# Shaping a nanobody against gamma-glutamylcyclotransferase

The target was a gamma-glutamylcyclotransferase from Gammaproteobacteria, possibly a single domain of the full protein. The nanobody's site on it was mostly helical, with aromatic and aliphatic side chains alongside charged ones.

Target sequence: MTPNSAPRLALFAYGSLRERKVQRWLFGRAVPATPDSVQGACCRWVDDLDADLFRLTGQRGYPMLWLDANTPTCIDGERLRLSAAGLQRADAYEGDAYRREVVQLRSGHRAWVYVEARRARR

Starting nanobody: QVQLVESGGGLVQAGGSLRLSCAASGRISSKASMGWFRQAPGKEREFVAVVKLLFGDTDYAHSVKGRFTISRDNAKNTVYLQMNSLKPEDTAVYYCAVGLIPDIGGDFDYWGQGTQVTVSS

This is the structural model for those sequences.
């Protein structure tokens, strides 16, 4: 492996990006996914009356995660292997409510995770 | 609660062109697709073209690729179908549709009333 071909970090997904239908629509195909979890994170449900989100997920909201080193809580999800272009598309899909941070998952792998954009890491 | 209104259909000679429009009223998620389907008499409705609103990705039925172009006006929630090199087999009622992350070929939530396109030889 050369420096120009270094592996890209996976994306840790804990919401609708885990869904195969979403992946096919957004990326053109389902992507490789492996179960994992993030420790030291909190998650809350954001209630959302957007009918489109409810139809997509069957739920009236979406998860919003933030990092908190003081909590023993783990959040379950999957590592998604995405191209650089795929990650850019995921950014647009998640929108302005989120920002990406790098974390070390419980597996030991480092990965991107979408977190609440207006919340500082603790 | 999306309403769709198609326009631009009509009678045209083979080899000619038409441009269909579909104006959407109401709220449309950036996570939606807008597209065109058609149904000829005695046949099942078939996919024609789609655009994904988030990035503008397009896809086409094989039978129209290279002849038809789907496009959109982001500011007006309107999509267009430019139909060139029309053939008699393109004769059908054309329907505009909107779906939230639809599967290819059918899982659309809202449909227009359709506009007739007739291509004479």
């Amino acid at each position: 492996m050369t420096p120009n071909s270094a592996p890209r970090l996976a994306l840790f997904a804990y919401g609708s990006l885990r869904e195969r239908k979403v992946q096919r629509w957004l990326f053109g195909r389902a992507v490789p996914a492996t179960p994992d979890s993030v420790q030291g994170a909190c998650c809350r449900w954001v209630d959302d009356l957007d009918a489109d989100l409810f139809r997509l997920t069957g739920q009236r909201g979406y998860p919003m995660l933030w990092l908190d080193a003081n909590t023993p809580t783990c959040i379950d999800g999957e590592r998604l292997r995405l191209s650089a272009a795929g990650l850019q598309r995921a950014d647009a899909y998640e929108g302005d409510a989120y920002r990406r941070e790098v974390v070390q998952l419980r597996s030991g792998h480092r990965a991107w995770v979408y977190v609440e954009a207006r919340r500082a890491r603790r | 609660q999306v309403q769709l209104v198609e326009s631009g259909g009509g009678l045209v000679q083979a080899g000619g062109s038409l441009r269909l429009s579909c104006a959407a009223s109401g709220r449309i998620s950036s996570k939606a697709s807008m597209g065109w389907f058609r149904q000829a008499p005695g046949k099942e409705r078939e996919f024609v073209a789609v655009v994904k609103l988030l990035f503008g990705d397009t896809d086409y039925a094989h039978s129209v690729k290279g002849r038809f172009t789907i496009s959109r006006d982001n500011a007006k929630n309107t999509v267009y179908l430019q139909m060139n090199s029309l053939k008699p087999e393109d004769t059908a009622v054309y329907y505009c549709a909107v779906g939230l992350i639809p599967d290819i070929g059918g899982d659309f939530d809202y449909w227009g009333q359709g506009t007739q396109v007739t291509v004479s030889s």

Residues are numbered sequentially along each chain, not by an antibody scheme. All structures here were computed, and every binding outcome is a prediction drawn from them, not a measurement.

At the start, all three of the nanobody's binding loops, CDR1, CDR2 and CDR3, met the target's Trp25, while binder aspartates paired with the target's Lys21, Arg55 and Arg89. Each trial changed the current lead, meaning the best design so far, and was compared with it.

## Around the target's Arg89 and Trp25

Trial 1 made D57K in CDR2, and the variant was predicted to bind far more weakly than the starting design. The binder's Asp57 had formed a salt bridge with the target's Arg89; with lysine there, no reliable binding pose emerged. The reversal probably replaced attraction with repulsion between positive side chains.

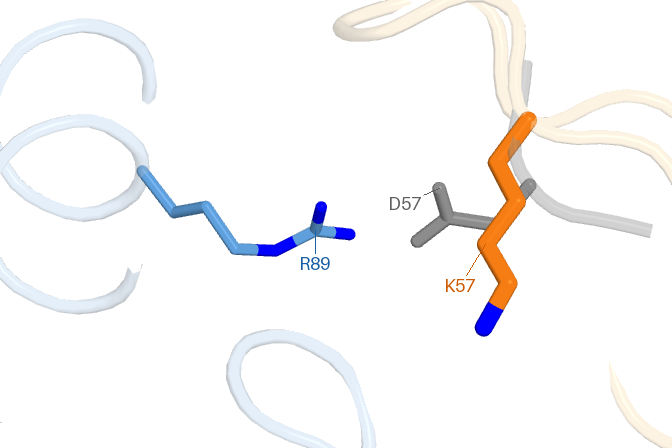
D57K beside the target's Arg89, with the old side chain in gray, the new one in orange and the target in blue. In every panel, a dashed line is a polar contact in that particular model; the discussion ignores those that don't recur across predictions.

In trial 2, S33D/G99Y underperformed badly in silico. The binder's Ser33 had hydrogen-bonded to the target's Trp25, while Gly99 in CDR3 had no consistent partner. The variant could not be placed with confidence. A charge beside the tryptophan or a bulky ring in place of glycine could be responsible, but the two were not tested separately.

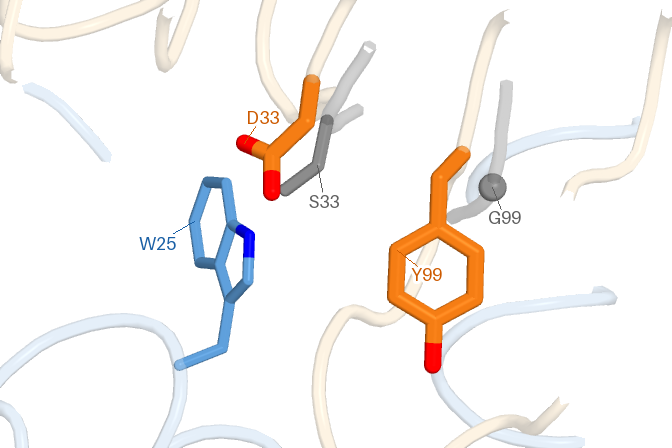
S33D/G99Y with the target's Trp25.

L54H, in trial 3, was predicted to bind much more weakly. Leu54 in CDR2 had nestled against the target's Trp25, Ala92 and Tyr93, and the histidine variant had no dependable pose. That largely nonpolar patch probably suits leucine better than a polar ring that needs hydrogen-bond partners.

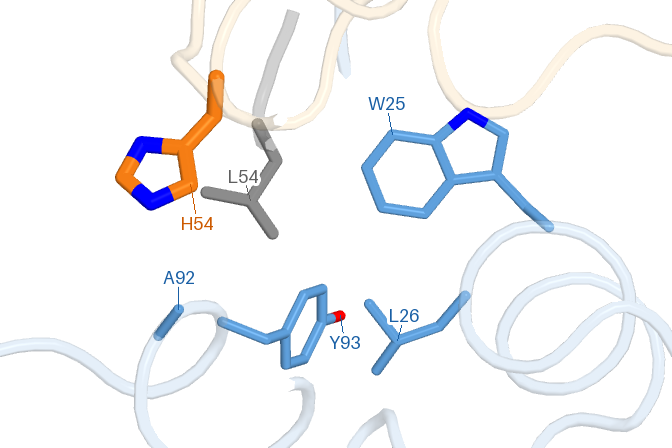
L54H among the target's Trp25, Leu26, Ala92 and Tyr93.

## CDR3 and the surface from Lys21 to Leu56

Trial 4 combined K31R/I101P, which underperformed the current lead by a wide margin in silico. The binder's Lys31 had rested on the target's Tyr93, and Ile101 in CDR3 had lain against the target's Lys21, Val22, Trp25 and Leu56. The variant's position was too uncertain to assign contacts. Proline may have removed packing and constrained the loop, though the arginine could also have contributed.

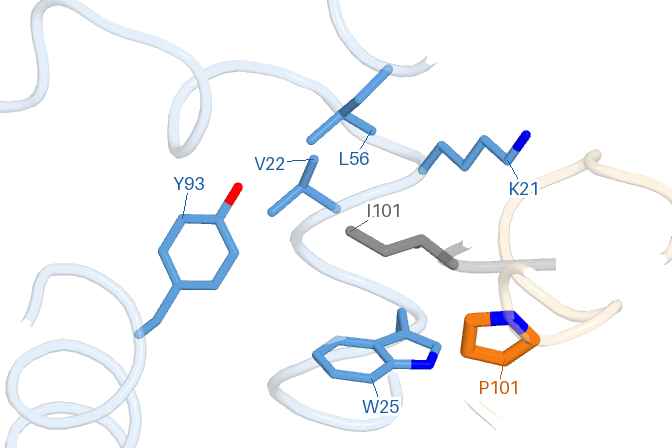
I101P laid onto the earlier design's pose, with the target's Lys21, Val22, Trp25, Leu56 and Tyr93.

With I101G alone, trial 5 was predicted to bind far more weakly. Glycine removed the side chain that had sat between the target's Val22, Trp25 and Leu56, and no trustworthy pose remained. Lost hydrophobic burial is a likely cause, perhaps compounded by a floppier loop.

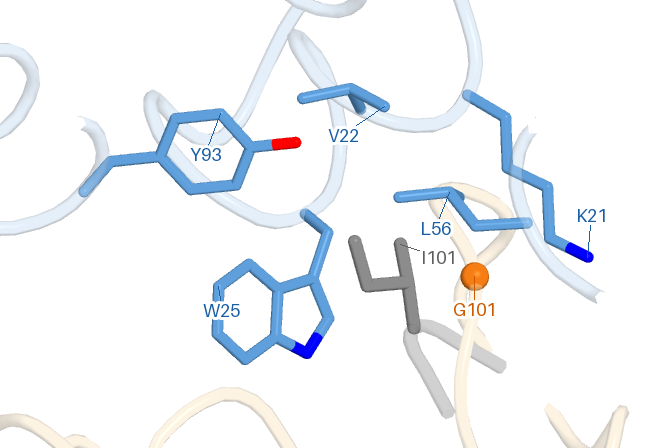
I101G laid onto the earlier design's pose, with the target's Lys21, Val22, Trp25, Leu56 and Tyr93.

Trial 6, I101V, underperformed in silico. The nanobody shifted, and its Val101 lay against the target's Arg55 instead of isoleucine's partners. The binder's Pro102 moved onto the target's Trp25, which lost its hydrogen bond with the binder's Ser33. Valine is just one carbon smaller than isoleucine, suggesting that this position needs reach as well as hydrophobicity.

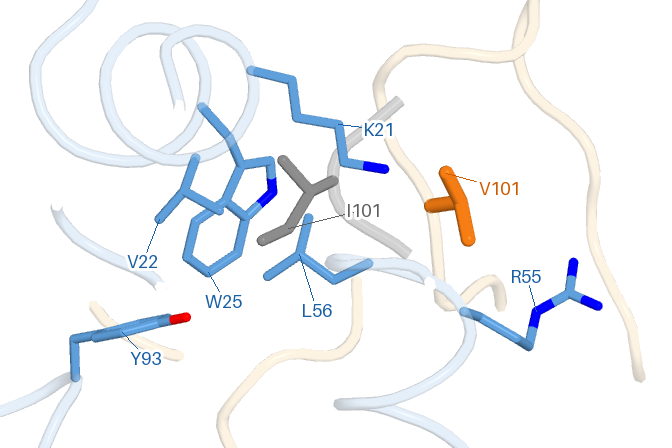
I101V with the target's Lys21, Val22, Trp25, Arg55, Leu56 and Tyr93.

The D103H variant of trial 7 was predicted to bind much more weakly. Asp103 in CDR3 had only grazed the target's Lys21, and histidine found no lasting contact. The pose moved, however, breaking the hydrogen bond from binder Ser33 to target Trp25 and parting binder Ile101 from target Val22. Position 103's own contacts did not explain so large an effect.

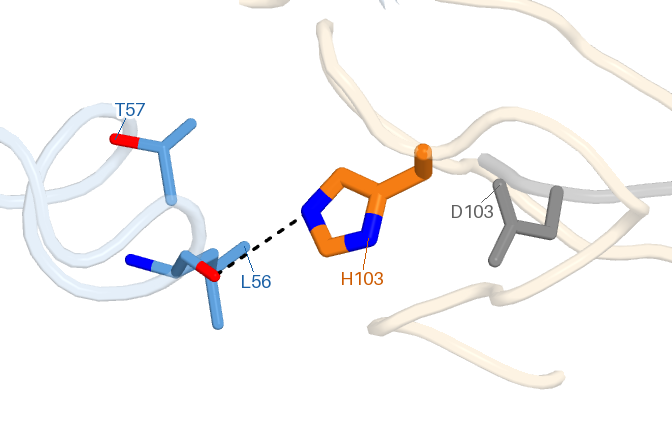
D103H near the target's Leu56 and Thr57, with the old binder laid onto the new pose.

Trial 8 introduced D57N/L100G and underperformed heavily in silico. Asparagine removed the charge that binder Asp57 had offered to target Arg89, while glycine removed a CDR3 leucine that had brushed the target's Leu53, Arg55 and Leu56. No convincing pose was found, and either mutation might account for that.

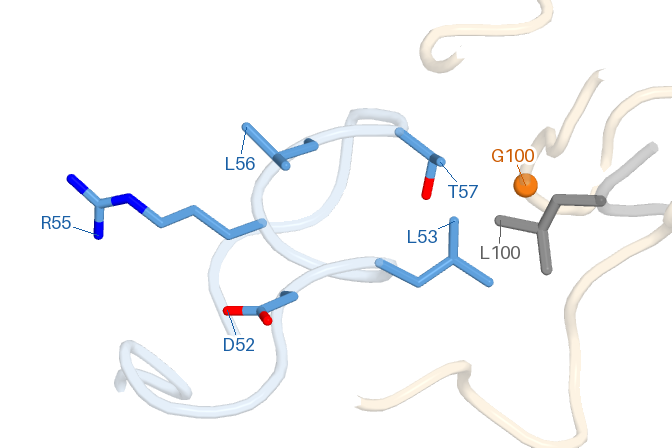
L100G with the target's Asp52, Leu53, Arg55, Leu56 and Thr57.

For D103R, in trial 9, the prediction was weaker binding, so the starting design remained the current lead. Where the aspartate had skimmed the target's Lys21, arginine skimmed its Trp25 and Leu56. In the altered pose, binder Ile104 met target Arg24, but binder Ile101 left target Val22. Both replacements at 103 moved the nanobody, so aspartate may have helped indirectly, through loop shape or charge.

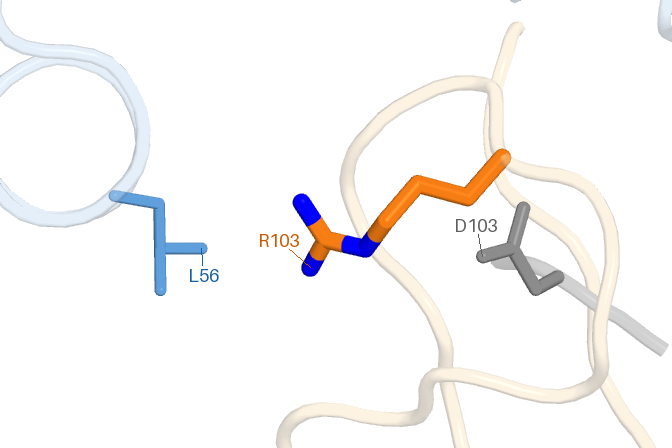
D103R near the target's Leu56, with the old binder laid onto the new pose.

## CDR1 and CDR2 at the target's Asp52 and Ala92

Trial 10 made A32Y in CDR1, which was predicted to bind more tightly and became the current lead. The binder's Ala32 had scarcely reached the target's Trp25, whereas tyrosine lay against the target's Asp52 and hydrogen-bonded to it. The longer side chain apparently spanned a gap, and its hydroxyl is a good donor for a carboxylate.

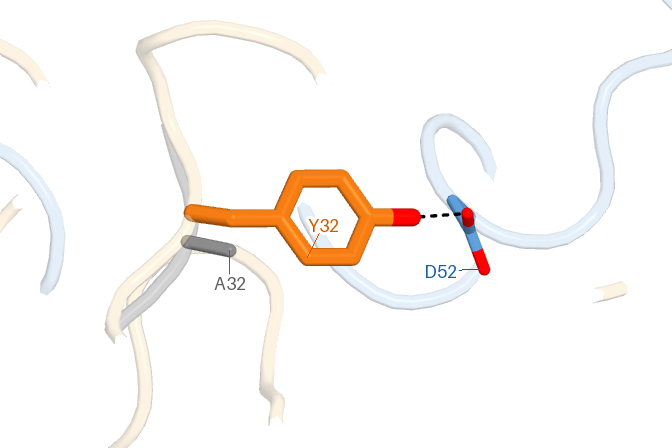
A32Y beside the target's Asp52.

F55L, added in trial 11, outperformed that design in silico and was carried forward. Leucine in CDR2 touched the same target residues as phenylalanine had, Arg89 and Ala92, so local contacts did not explain the gain. Elsewhere, binder Leu100 settled against target Leu53, and binder Asp107 regained the salt bridge to target Lys21 seen at the start. The smaller side chain may have allowed a better overall fit, even though binder Lys52 came close to the similarly charged Arg89.

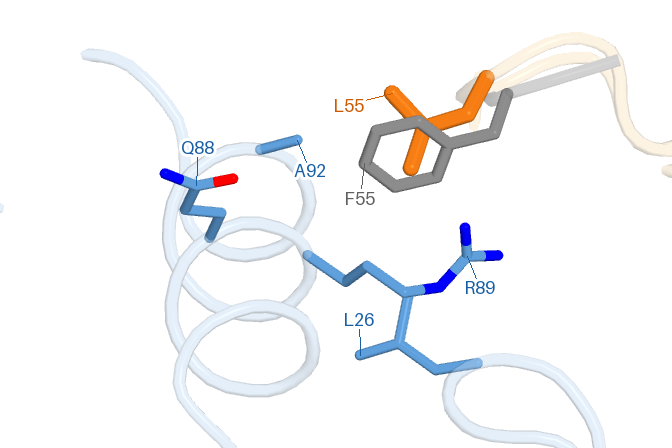
F55L with the target's Leu26, Gln88, Arg89 and Ala92.

## CDR3 at the target's Trp25 and Tyr93

In trial 12, I101Y/P102A was predicted to bind more tightly, and both mutations joined the current lead. The binder's Tyr101 kept the packing that isoleucine by then had with the target's Lys21, Val22, Trp25 and Tyr93, gave up Leu56, and added a hydrogen bond to Tyr93. The binder's Pro102 had only brushed Lys21 and Trp25, while Ala102 hydrogen-bonded to Trp25 through its backbone. A large ring with a polar tip and a backbone freed from proline could each have helped; neither was tested alone.

Elsewhere, binder Tyr32 gained a hydrogen bond to target Asp50, and binder Asp107 pressed against target Lys21. The binder's Lys52 no longer crowded the target's Arg89, while binder Asp103 lost the packing on target Lys21 and salt bridge to target Arg24 that it had acquired.

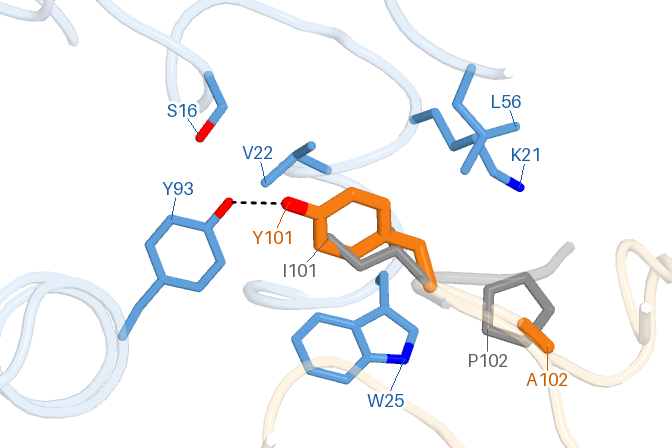
I101Y/P102A with the target's Ser16, Lys21, Val22, Trp25, Leu56 and Tyr93.

Trial 13, K31R/Y101P, underperformed the current lead severely in silico. Of tyrosine's target partners, proline kept only Trp25, while binder residue 31 left target Tyr93 for Trp25 and a salt bridge with Asp52. In the shifted pose, the binder's Ser29 and Leu100 gained contacts, but its Tyr32 and Ser33 lost their hydrogen bonds. Shrinking residue 101 is a plausible cause, although K31R was never tried by itself.

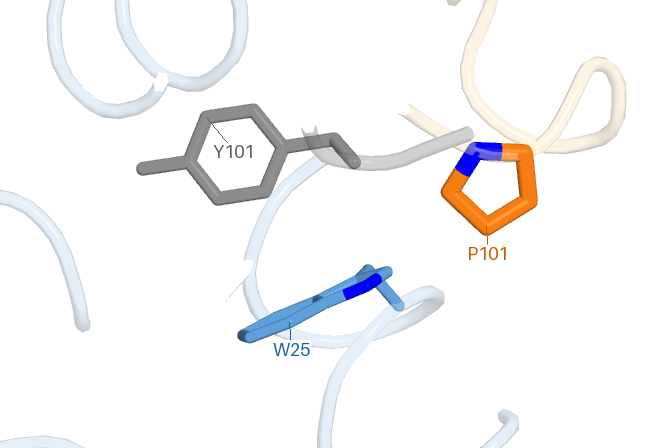
Y101P beside the target's Trp25, with the old binder laid onto the new pose.

## The target's Asp50, Asp52 and Arg55

Trial 14 placed D109Y in CDR3, and the variant was predicted to bind far more weakly. The binder's Asp109 had formed a salt bridge with the target's Arg55, despite lying near the target's negative Asp52. Tyrosine merely leaned on Arg55, and the nanobody moved. Binder Tyr32 lost its bond to target Asp50, and target Trp25 traded its contacts with binder Ser33 and Lys52 for packing with Lys31. The salt bridge seems to have been worth more than relief from the nearby repulsion.

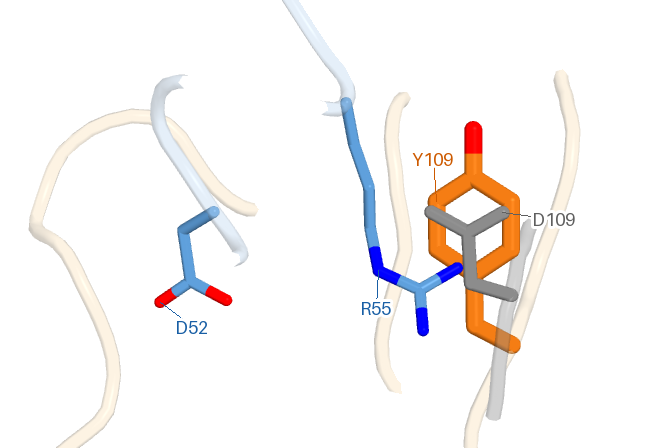
D109Y with the target's Asp52 and Arg55.

K31G/Y32A, in trial 15, greatly underperformed in silico. The binder's Lys31 had lain on the target's Tyr93, and binder Tyr32 had hydrogen-bonded to target Asp50 and Asp52; their small replacements only grazed target Trp25. As the pose changed, binder Leu100 left target Leu53, and binder Tyr110 lost a hydrogen bond to Asp52. This fits the benefit of tyrosine in trial 10, though glycine may have added to the loss.

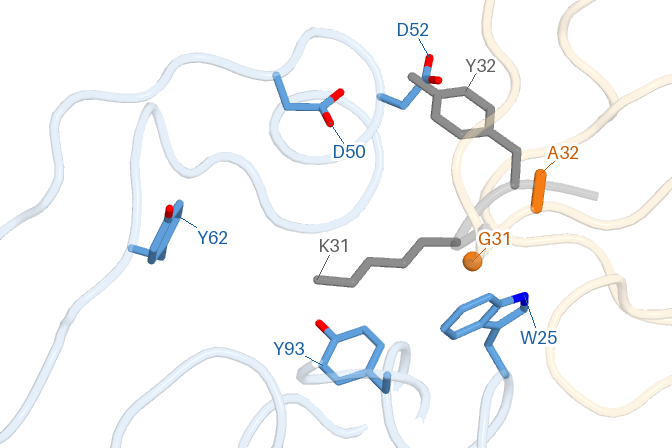
K31G/Y32A with the target's Trp25, Asp50, Asp52, Tyr62 and Tyr93.

## The whole interface

The best design came from trial 12 and carried A32Y/F55L/I101Y/P102A. It was predicted to bind far more tightly than the starting nanobody, with a confidently modeled interface.

Final nanobody: QVQLVESGGGLVQAGGSLRLSCAASGRISSKYSMGWFRQAPGKEREFVAVVKLLLGDTDYAHSVKGRFTISRDNAKNTVYLQMNSLKPEDTAVYYCAVGLYADIGGDFDYWGQGTQVTVSS

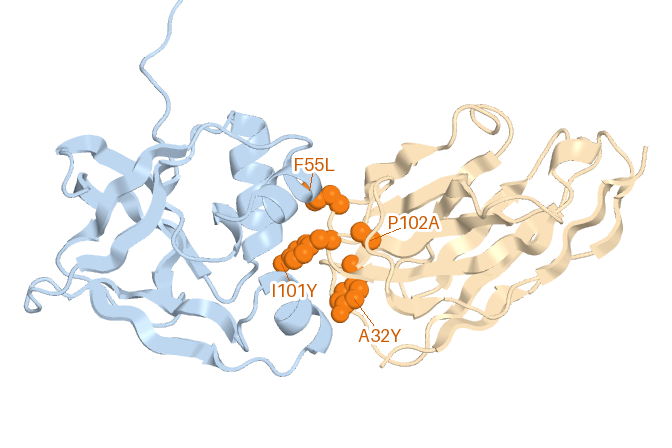
The final complex, with the target in pale blue, the binder in pale orange and side chains that differ from the start as orange spheres.

The predictions favored a binder that surrounds the target's Trp25 and Tyr93 with substantial, mostly nonpolar side chains. On the binder, that meant leucine at 54, a neighboring leucine rather than phenylalanine at 55, and a large residue at 101, with tyrosine faring best when paired with Ala102. The binder's Ser33, Lys52 and Ala102 supplied hydrogen bonds to Trp25, and its Lys31 rested on Tyr93.

Around that core, the predictions favored complementary polar groups: binder aspartates at 57, 107 and 109 facing the target's Arg89, Lys21 and Arg55, and tyrosine at 32 reaching the target's Asp50 and Asp52, with binder Tyr110 also bonding to Asp52. They argued against shrinking residue 101, putting histidine at 54, reversing the charge at 57 or trading it for a ring at 109. They also disfavored histidine or arginine in place of the binder's Asp103, even though that residue made little direct contact.